# Mutations at the interface of a minibinder with a Pseudomonas CesT family chaperone

The target was a CesT family type III secretion system chaperone from Pseudomonas.

Target sequence: MRHAEIARLLNEALLYSTCAGRPPMHFDDRSTLDLRMADLPSIHVADVEGDVVIWSTVMESRPELLRHCAVDLLRILLQGCPWSRTGQLHLCEVQGQLELRLQTNDQALVNARHFSQALDHFMAVHEELCTILRP

Starting binder sequence: MSLKELKEFAKKFGLSKYKFYMLKEVLEEADEETKEYVRELIKKAYEYGEEYVEELFEVVIKYQNN

Co-folded model of the target and the binder:
């Protein structure tokens, strides 16, 4: 089951060290995994139509804000992402909200170390976006 | 626990950025019993080693699921 595999990867990434323990996380068949974080919007991980997707809502999408920040947003997105199936992170507008998405490639899912690196890359970009857009 | 102290802990034990922010969330938003237990585990990690970091993140994961 891909959901159980995602949960295993996340648990191993969170407990990354020399120790191997039983996963303490409880999941049902339909759960999105949510990572609550201080100072930043939550990060979500789920199987979306057979792909493992990491995403987070950044803030409300407003035309004046996008116009003001367009160059900075483009610079961030142009950095690319080695863990992305498309080579880039995607900034999408969903129901009036700006959303950052990472559609993971196979390398991101090879083991817990790679998955942790994908989360760190996503987190670094997410943090930078929040700094630019939510002063 | 100060932000500086938390950053020093993260550096000593090699916490990734997302783990740092998840731990910070618990220390700021959890109930006082959980916060105190987390602080105790941080102290034990300094005294006895990284196996207490693993236990610490088990607590962080449980918080996320509640």
């Amino acid at each position: 089951m891909r959901h159980a595999e995602i949960a295993r990867l996340l648990n191993e990434a969170l407990l990354y060290s020399t120790c191997a323990g039983r996963p303490p996380m409880h999941f049902d068949d339909r759960s999105t995994l949510d990572l609550r974080m201080a100072d930043l919007p939550s990060i979500h991980v789920a199987d979306v139509e057979g792909d493992v997707v990491i995403w987070s809502t950044v803030m409300e999408s407003r035309p004046e804000l996008l116009r003001h920040c367009a160059v900075d947003l483009l610079r961030i997105l142009l950095q690319g992402c080695p863990w992305s199936r498309t080579g880039q992170l995607h900034l999408c507008e969903v129901q009036g909200q700006l959303e950052l998405r990472l559609q993971t490639n196979d390398q991101a899912l090879v083991n817990a170390r790679h998955f942790s690196q994908a989360l760190d890359h996503f987190m670094a970009v997410h943090e930078e976006l929040c700094t630019i857009l939510r002063p | 626990m100060s932000l500086k102290e938390l950053k020093e802990f993260a550096k000593k034990f090699g916490l990734s950025k997302y783990k740092f922010y998840m731990l910070k969330e618990v220390l700021e938003e959890a109930d006082e019993e959980t916060k105190e237990y987390v602080r105790e585990l941080i102290k034990k990690a300094y005294e006895y080693g990284e196996e207490y970091v693993e236990e610490l993140f088990e607590v962080v994961i449980k918080y996320q699921n509640n």

All structures and effects on binding described here were computed, and none was measured in an experiment.

## Binder helices 2 and 4

The first design placed phenylalanine at binder Glu25, which lay against target Arg36, Met37 and Ala38 from helix 2, and tryptophan at Phe57, which grazed target Leu14 and Leu15 from helix 4. It was superior to the start by the score, and both mutations were kept. Phe25 covered the same three residues, while Trp57 only brushed target Leu14. An aromatic ring may have suited the surface around target Met37 better than a carboxylate, although neither mutation was tested alone.

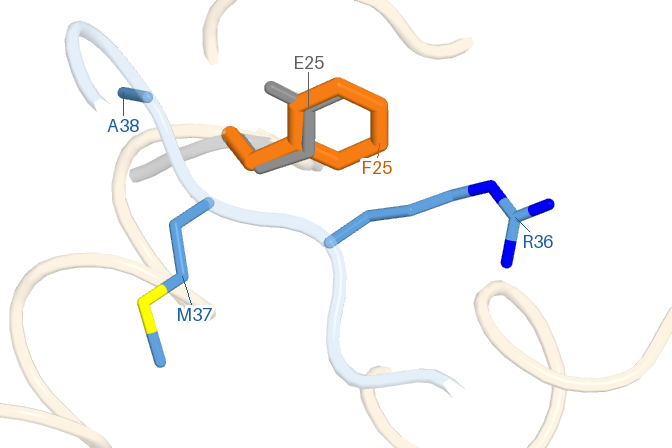
Phenylalanine in place of Glu25 beside target Arg36, Met37 and Ala38, with the old side chain gray, the new one orange and target residues blue. Throughout, dashed lines are the polar contacts of just the one model drawn; the text goes by what most predictions agree on, which may be fewer bonds.

Isoleucine was next put in place of Met22, a helix 2 residue touching target Leu14, Leu35 and Met37. The score was essentially unchanged, and methionine stayed. Ile22 reached only target Leu35, suggesting that the other contacts were dispensable.

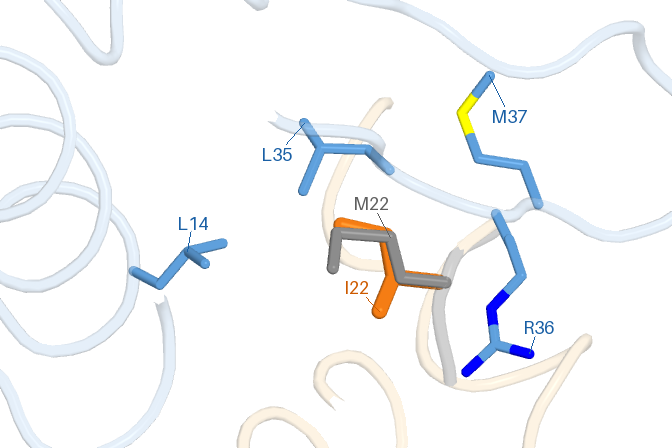
Isoleucine in place of Met22, with target Leu14, Leu35, Arg36 and Met37.

Another design combined tryptophan in place of Met22 with two helix 4 mutations: valine for Glu50, which hydrogen-bonded to target Tyr16, and leucine for Trp57, which grazed target Leu14. By the score it was far inferior to the best design so far. The complex could not be modelled with confidence. Crowding by the bulky Trp22 was one possible cause, but the three effects could not be separated.

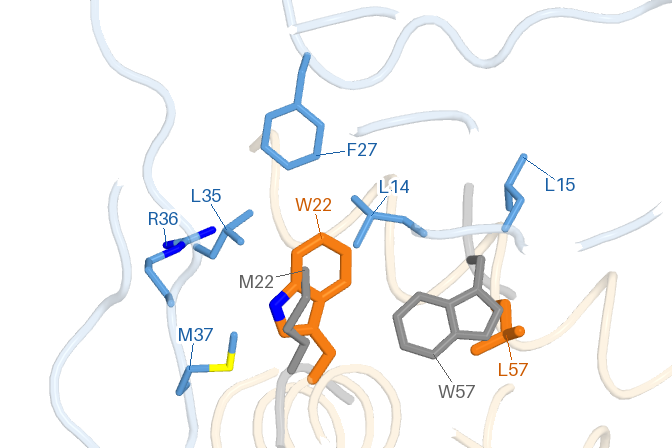
Tryptophan in place of Met22 and leucine in place of Trp57, with target Leu14, Leu15, Phe27, Leu35 and Met37.

Aspartate in place of Glu58, which rested against target His26 from helix 4, left the score about level and was not adopted. Asp58 gained a salt bridge to target Arg22 and a hydrogen bond to His26, while binder Glu54 lost its bond to target Ser17. These exchanges may have offset one another.

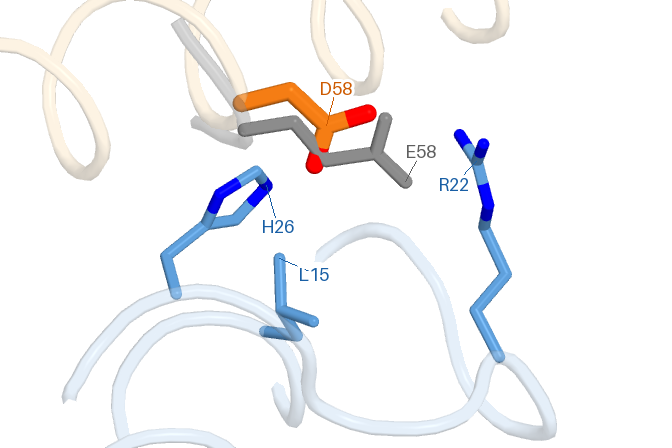
Aspartate in place of Glu58, with target Leu15, Arg22 and His26.

## The hydrophobic patch and nearby target loop

Binder Tyr18, in helix 2, touched target Leu14, Ser116, Leu119, Asp120 and Met123, with hydrogen bonds to Ser116 and the Ala13 backbone. Leucine in its place proved superior by the score and was carried forward. Leu18 gave up those bonds and settled among target Leu14, Leu35, Met37, Leu119 and Met123. A compact aliphatic side chain probably fitted this nonpolar patch better than a long, polar-tipped ring.

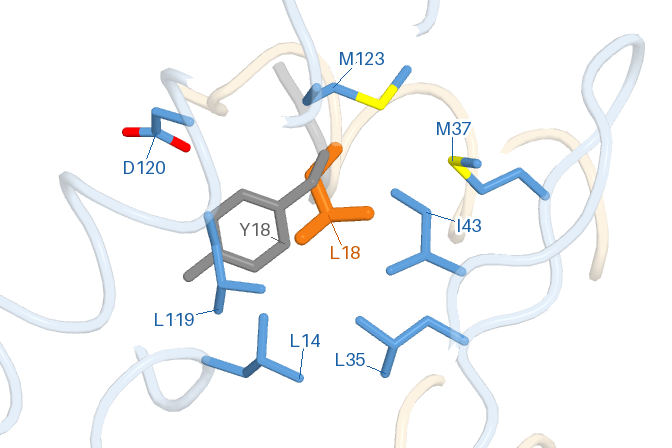
Leucine in place of Tyr18, with target Leu14, Leu35, Met37, Leu119, Asp120 and Met123.

The next design had methionine in place of Lys19, isoleucine in place of Met22 and alanine in place of Ile61. All three old residues touched target Leu14; Lys19 also bonded to its backbone, and Ile61 reached target His26 and Phe27. The combination was superior by the score and became the best design so far.

The binder shifted on the target. Met19 met target Ser17 and Pro24, Ala61 met target Met25, and Ile22 made only light contacts. Backbone hydrogen bonds appeared between binder Phe13 and target Cys19, and between binder Ser16 and target Ser17. This pairing with the target loop may have explained the gain, which could not be assigned to one mutation.

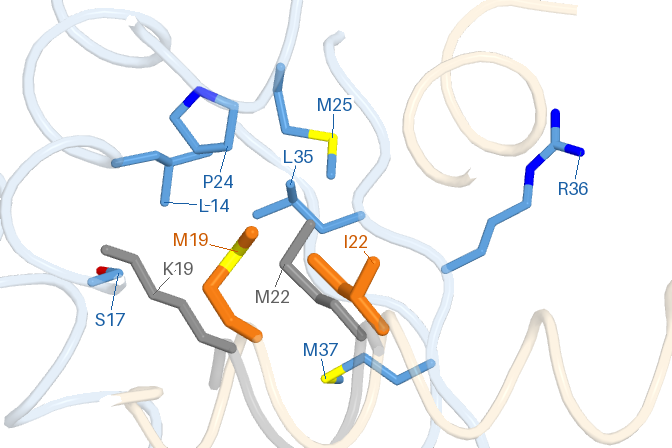
Methionine in place of Lys19 and isoleucine in place of Met22, with target Leu14, Ser17, Pro24, Met25, Leu35 and Met37.

## The start of binder helix 2

Serine was tried in place of Lys17, which lay along target Met123 and formed a salt bridge with Glu127. The result was far inferior by the score. Binder Ser17 hydrogen-bonded to target Glu127 but no longer reached Met123, so a polar link alone appeared insufficient.

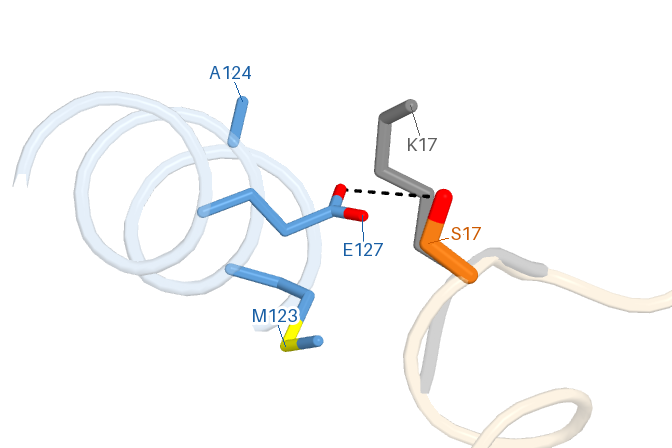
Serine in place of Lys17, with target Met123, Ala124 and Glu127.

Glutamine in place of the same lysine was paired with valine in place of binder Leu15, a loop residue grazing target Ser17 and Thr18. This design also scored as far inferior. Gln17 bonded to target Glu127 without covering Met123, Val15 made no stable contact, and the backbone bond to target Cys19 disappeared. Either mutation could have been responsible.

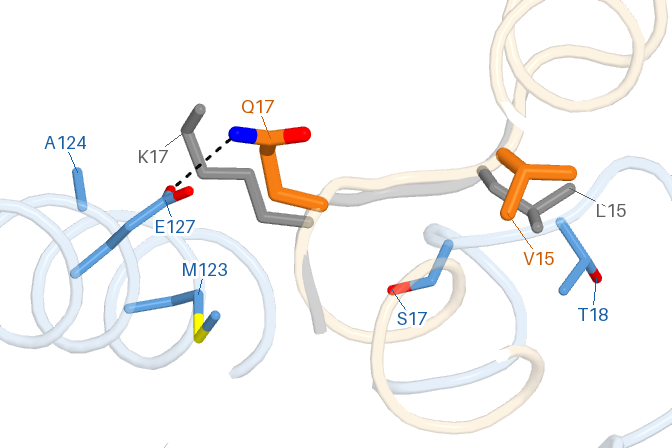
Glutamine in place of Lys17 and valine in place of Leu15, with target Ser17, Thr18, Met123 and Glu127.

Binder Leu18 now touched target Leu35, Met37 and Met123. With phenylalanine in its place, the score marked the design as far inferior. The ring additionally reached target Leu14, Ile43 and Leu119, but both backbone bonds to the target loop were lost. Its bulk may have displaced the binder, consistent with the earlier preference for leucine over tyrosine.

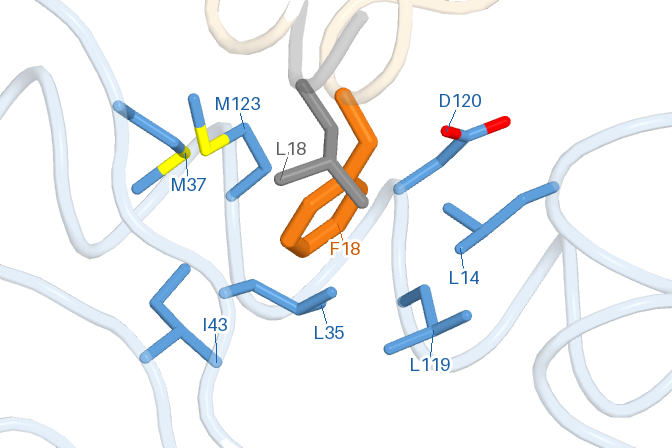
Phenylalanine in place of Leu18, with target Leu14, Leu35, Met37, Ile43, Leu119 and Met123.

## The center and margins of the interface

Asparagine in place of Tyr63, a helix 4 residue in slight contact with target Arg36, gave a design inferior by the score. The Asn63 backbone bonded to target Arg36, yet the loop pairing was absent. Local contacts did not explain this distant loss.

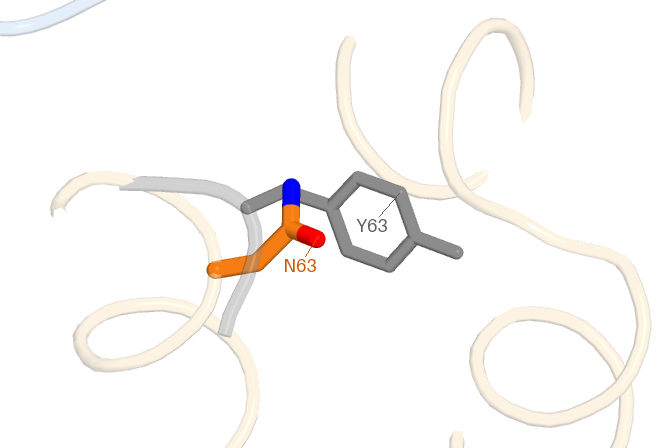
Asparagine in place of Tyr63, with no target residue near enough to be drawn.

One design then combined methionine in place of Leu18, in the hydrophobic patch, aspartate in place of Glu28, near the like charge of target Asp39, and isoleucine in place of Val60, which brushed target Met25. It was far inferior by the score. Met18 gained target Leu14 and Leu119 but lost Met37, Asp28 preserved the like-charge pairing, and Ile60 had no lasting contact. Both backbone bonds of binder Phe13 and Ser16 were again missing, and no single mutation could be blamed.

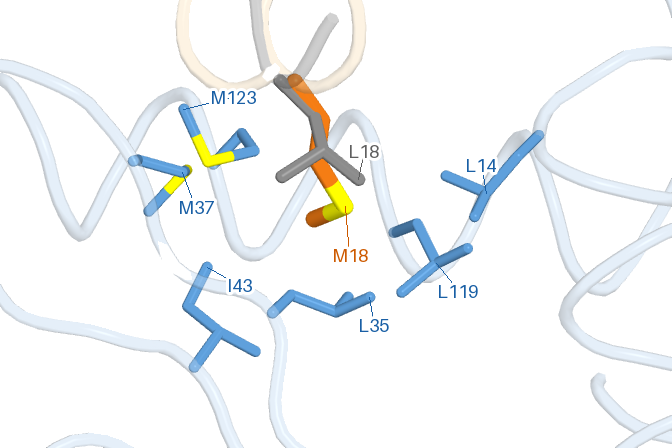
Methionine in place of Leu18, with target Leu14, Leu35, Met37, Ile43, Leu119 and Met123.

Leucine in place of Gly14, a binder loop residue skimming target Ser17 to Cys19, accompanied isoleucine in place of Phe25, which covered target Arg36 to Ala38. The score showed a far inferior design, and no reliable binding mode emerged. A side chain might have crowded the loop, or the ring might have been needed.

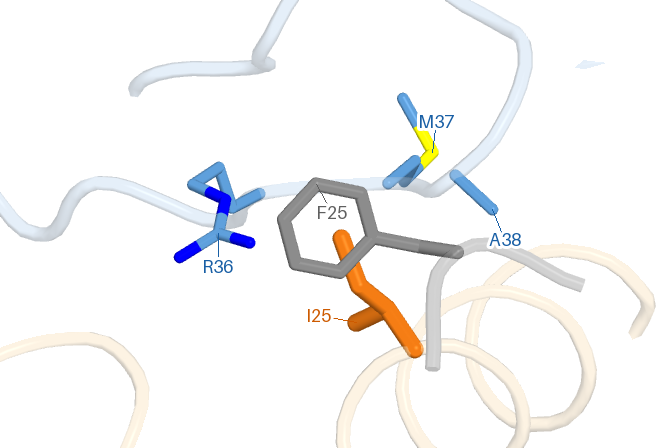
Isoleucine in place of Phe25, with target Arg36, Met37 and Ala38.

## Charged positions on binder helix 2

Aspartate in place of Lys17 reversed the charge of the residue that touched target Met123 and paired with Glu127. The design was comparable by the score, and lysine was retained. Asp17 kept contact with target Met123 despite lying near the like-charged Glu127. The salt bridge therefore seemed dispensable. Contact with Met123, which serine and glutamine both lacked, fitted the results better.

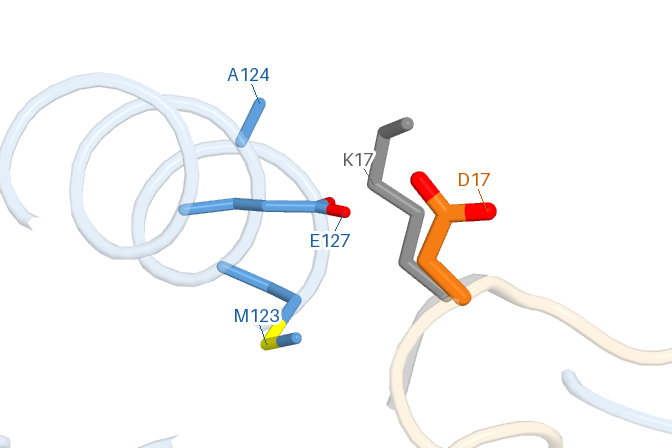
Aspartate in place of Lys17, with target Met123, Ala124 and Glu127.

Lys24 rested against target Ala38 and formed a salt bridge with Asp39. Glutamate in its place was far inferior by the score. Glu24 still touched target Ala38 but now faced Asp39 with a like charge, and the loop pairing was lost. Repulsion was a likely cause, particularly with binder Glu28 already nearby.

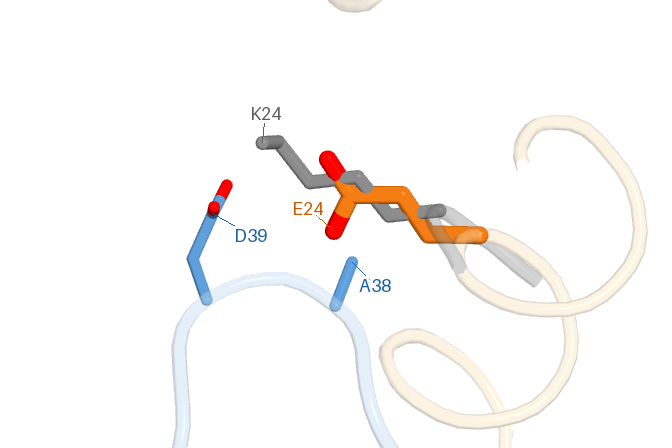
Glutamate in place of Lys24, with target Ala38 and Asp39.

## Contacts along target Ser17 to Ala38

A further design had valine in place of Ile22, arginine in place of Glu50 and phenylalanine in place of Tyr63. The old residues made only glancing contacts: Ile22 with target Met25 and Leu35 to Met37, Glu50 with target Cys19, and Tyr63 with target Arg36. By the score, the design was inferior. Val22 remained in light contact, Arg50 bonded to the target Thr18 backbone, and the Phe63 backbone bonded to target Arg36. These additions apparently did not compensate for losing the loop pairing.

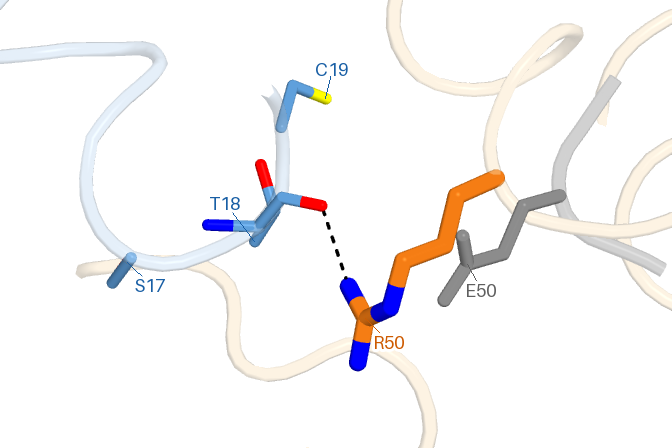
Arginine in place of Glu50, with target Ser17, Thr18 and Cys19.

Methionine in place of binder Leu15, which lightly touched target Ser17 and Thr18, yielded a far inferior score. Met15 held no persistent contact, and the backbone bonds of its neighbors Phe13 and Ser16 vanished. Leucine may have helped shape the binder loop, although that loss also followed unrelated mutations.

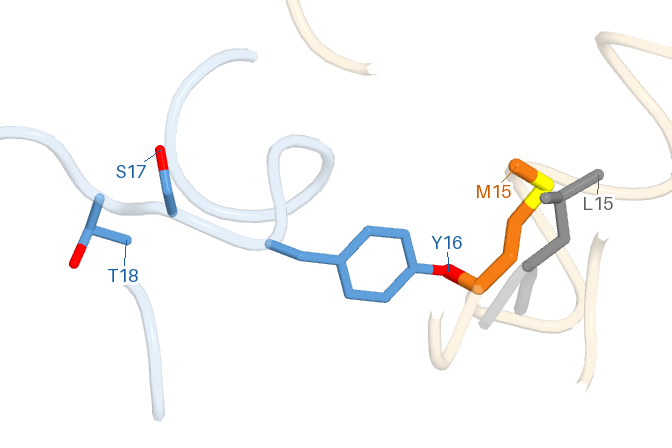
Methionine in place of Leu15, with target Tyr16, Ser17 and Thr18.

Isoleucine in place of Phe25, the ring over target Arg36 to Ala38, was then tested alone. The design was far inferior by the score and could not be confidently positioned. This mutation was thus sufficient for the kind of loss seen alongside leucine at binder position 14. The shorter, branched side chain probably could not replace the broad aromatic face.

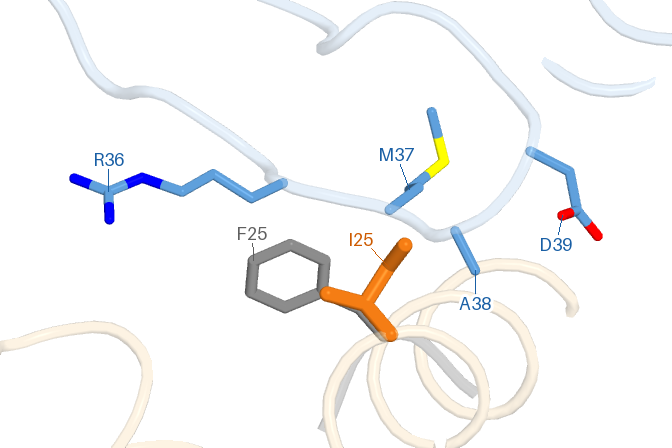
Isoleucine in place of Phe25, overlaid on the earlier design's pose, with target Arg36, Met37, Ala38 and Asp39.

Tyrosine in place of Glu50, which grazed target Cys19, was combined with aspartate in place of Gln64, which touched target Met25, Phe27, Leu35 and Arg36 and bonded to the Arg36 backbone. The score ranked this design far inferior, with no dependable model of the complex. Aspartate lacks glutamine's reach and amide donor, a plausible cause, but Tyr50 could also have contributed.

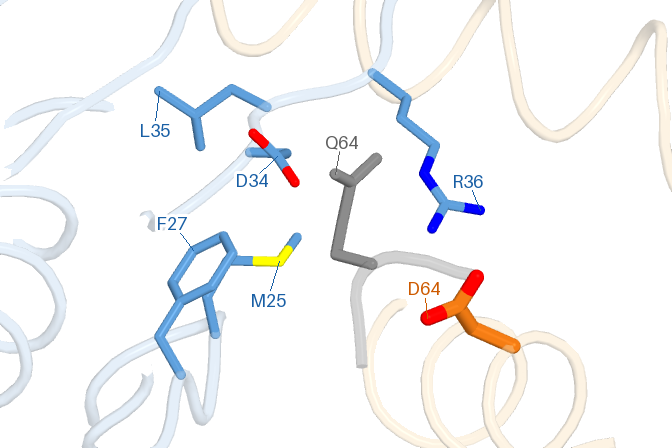
Aspartate in place of Gln64, overlaid on the earlier design's pose, with target Met25, Phe27, Asp34, Leu35 and Arg36.

## The overall best design and the target's preferences

The overall best design carried Leu18, Met19, Ile22, Phe25, Trp57 and Ala61. It was far superior to the start by the score, with a confidently predicted interface.

Final binder sequence: MSLKELKEFAKKFGLSKLMFYILKFVLEEADEETKEYVRELIKKAYEYGEEYVEELWEVVAKYQNN

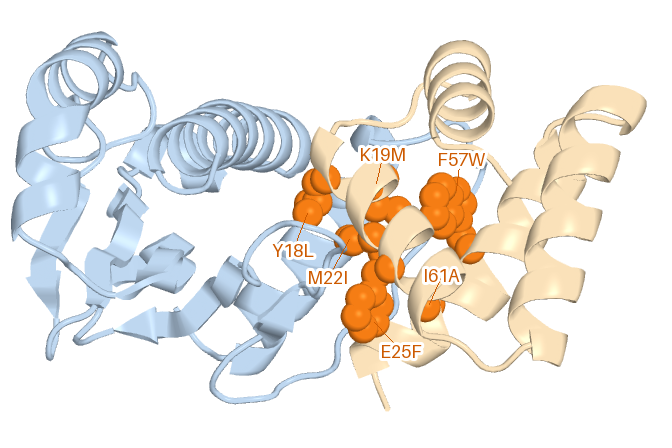
The whole final complex, with the target pale blue, the binder pale orange and side chains that differ from the start as orange spheres.

The predictions favored leucine at binder position 18 against target Leu35, Met37 and Met123, an aromatic ring at 25 over target Arg36 to Ala38, and lysine at 24 opposite target Asp39. Binder position 17 appeared to need contact with target Met123 more than a positive charge. The favored pose also paired the backbones of binder Phe13 and Ser16 with the target loop, with Leu15 retained between them.

Binder Tyr21, bonded to target Ala38 and Glu127, was never varied, and Gln64 was never varied alone. In the same model, binder Glu54 and Glu58 paired with target Arg22, and Trp57 lay against target Thr18 and Pro24.

The predictions disfavored aromatic bulk at binder position 18, serine at 17, methionine at 15, glutamate at 24 and isoleucine at 25. Additional contacts brought no predicted benefit when the backbone pairing with the target loop was lost.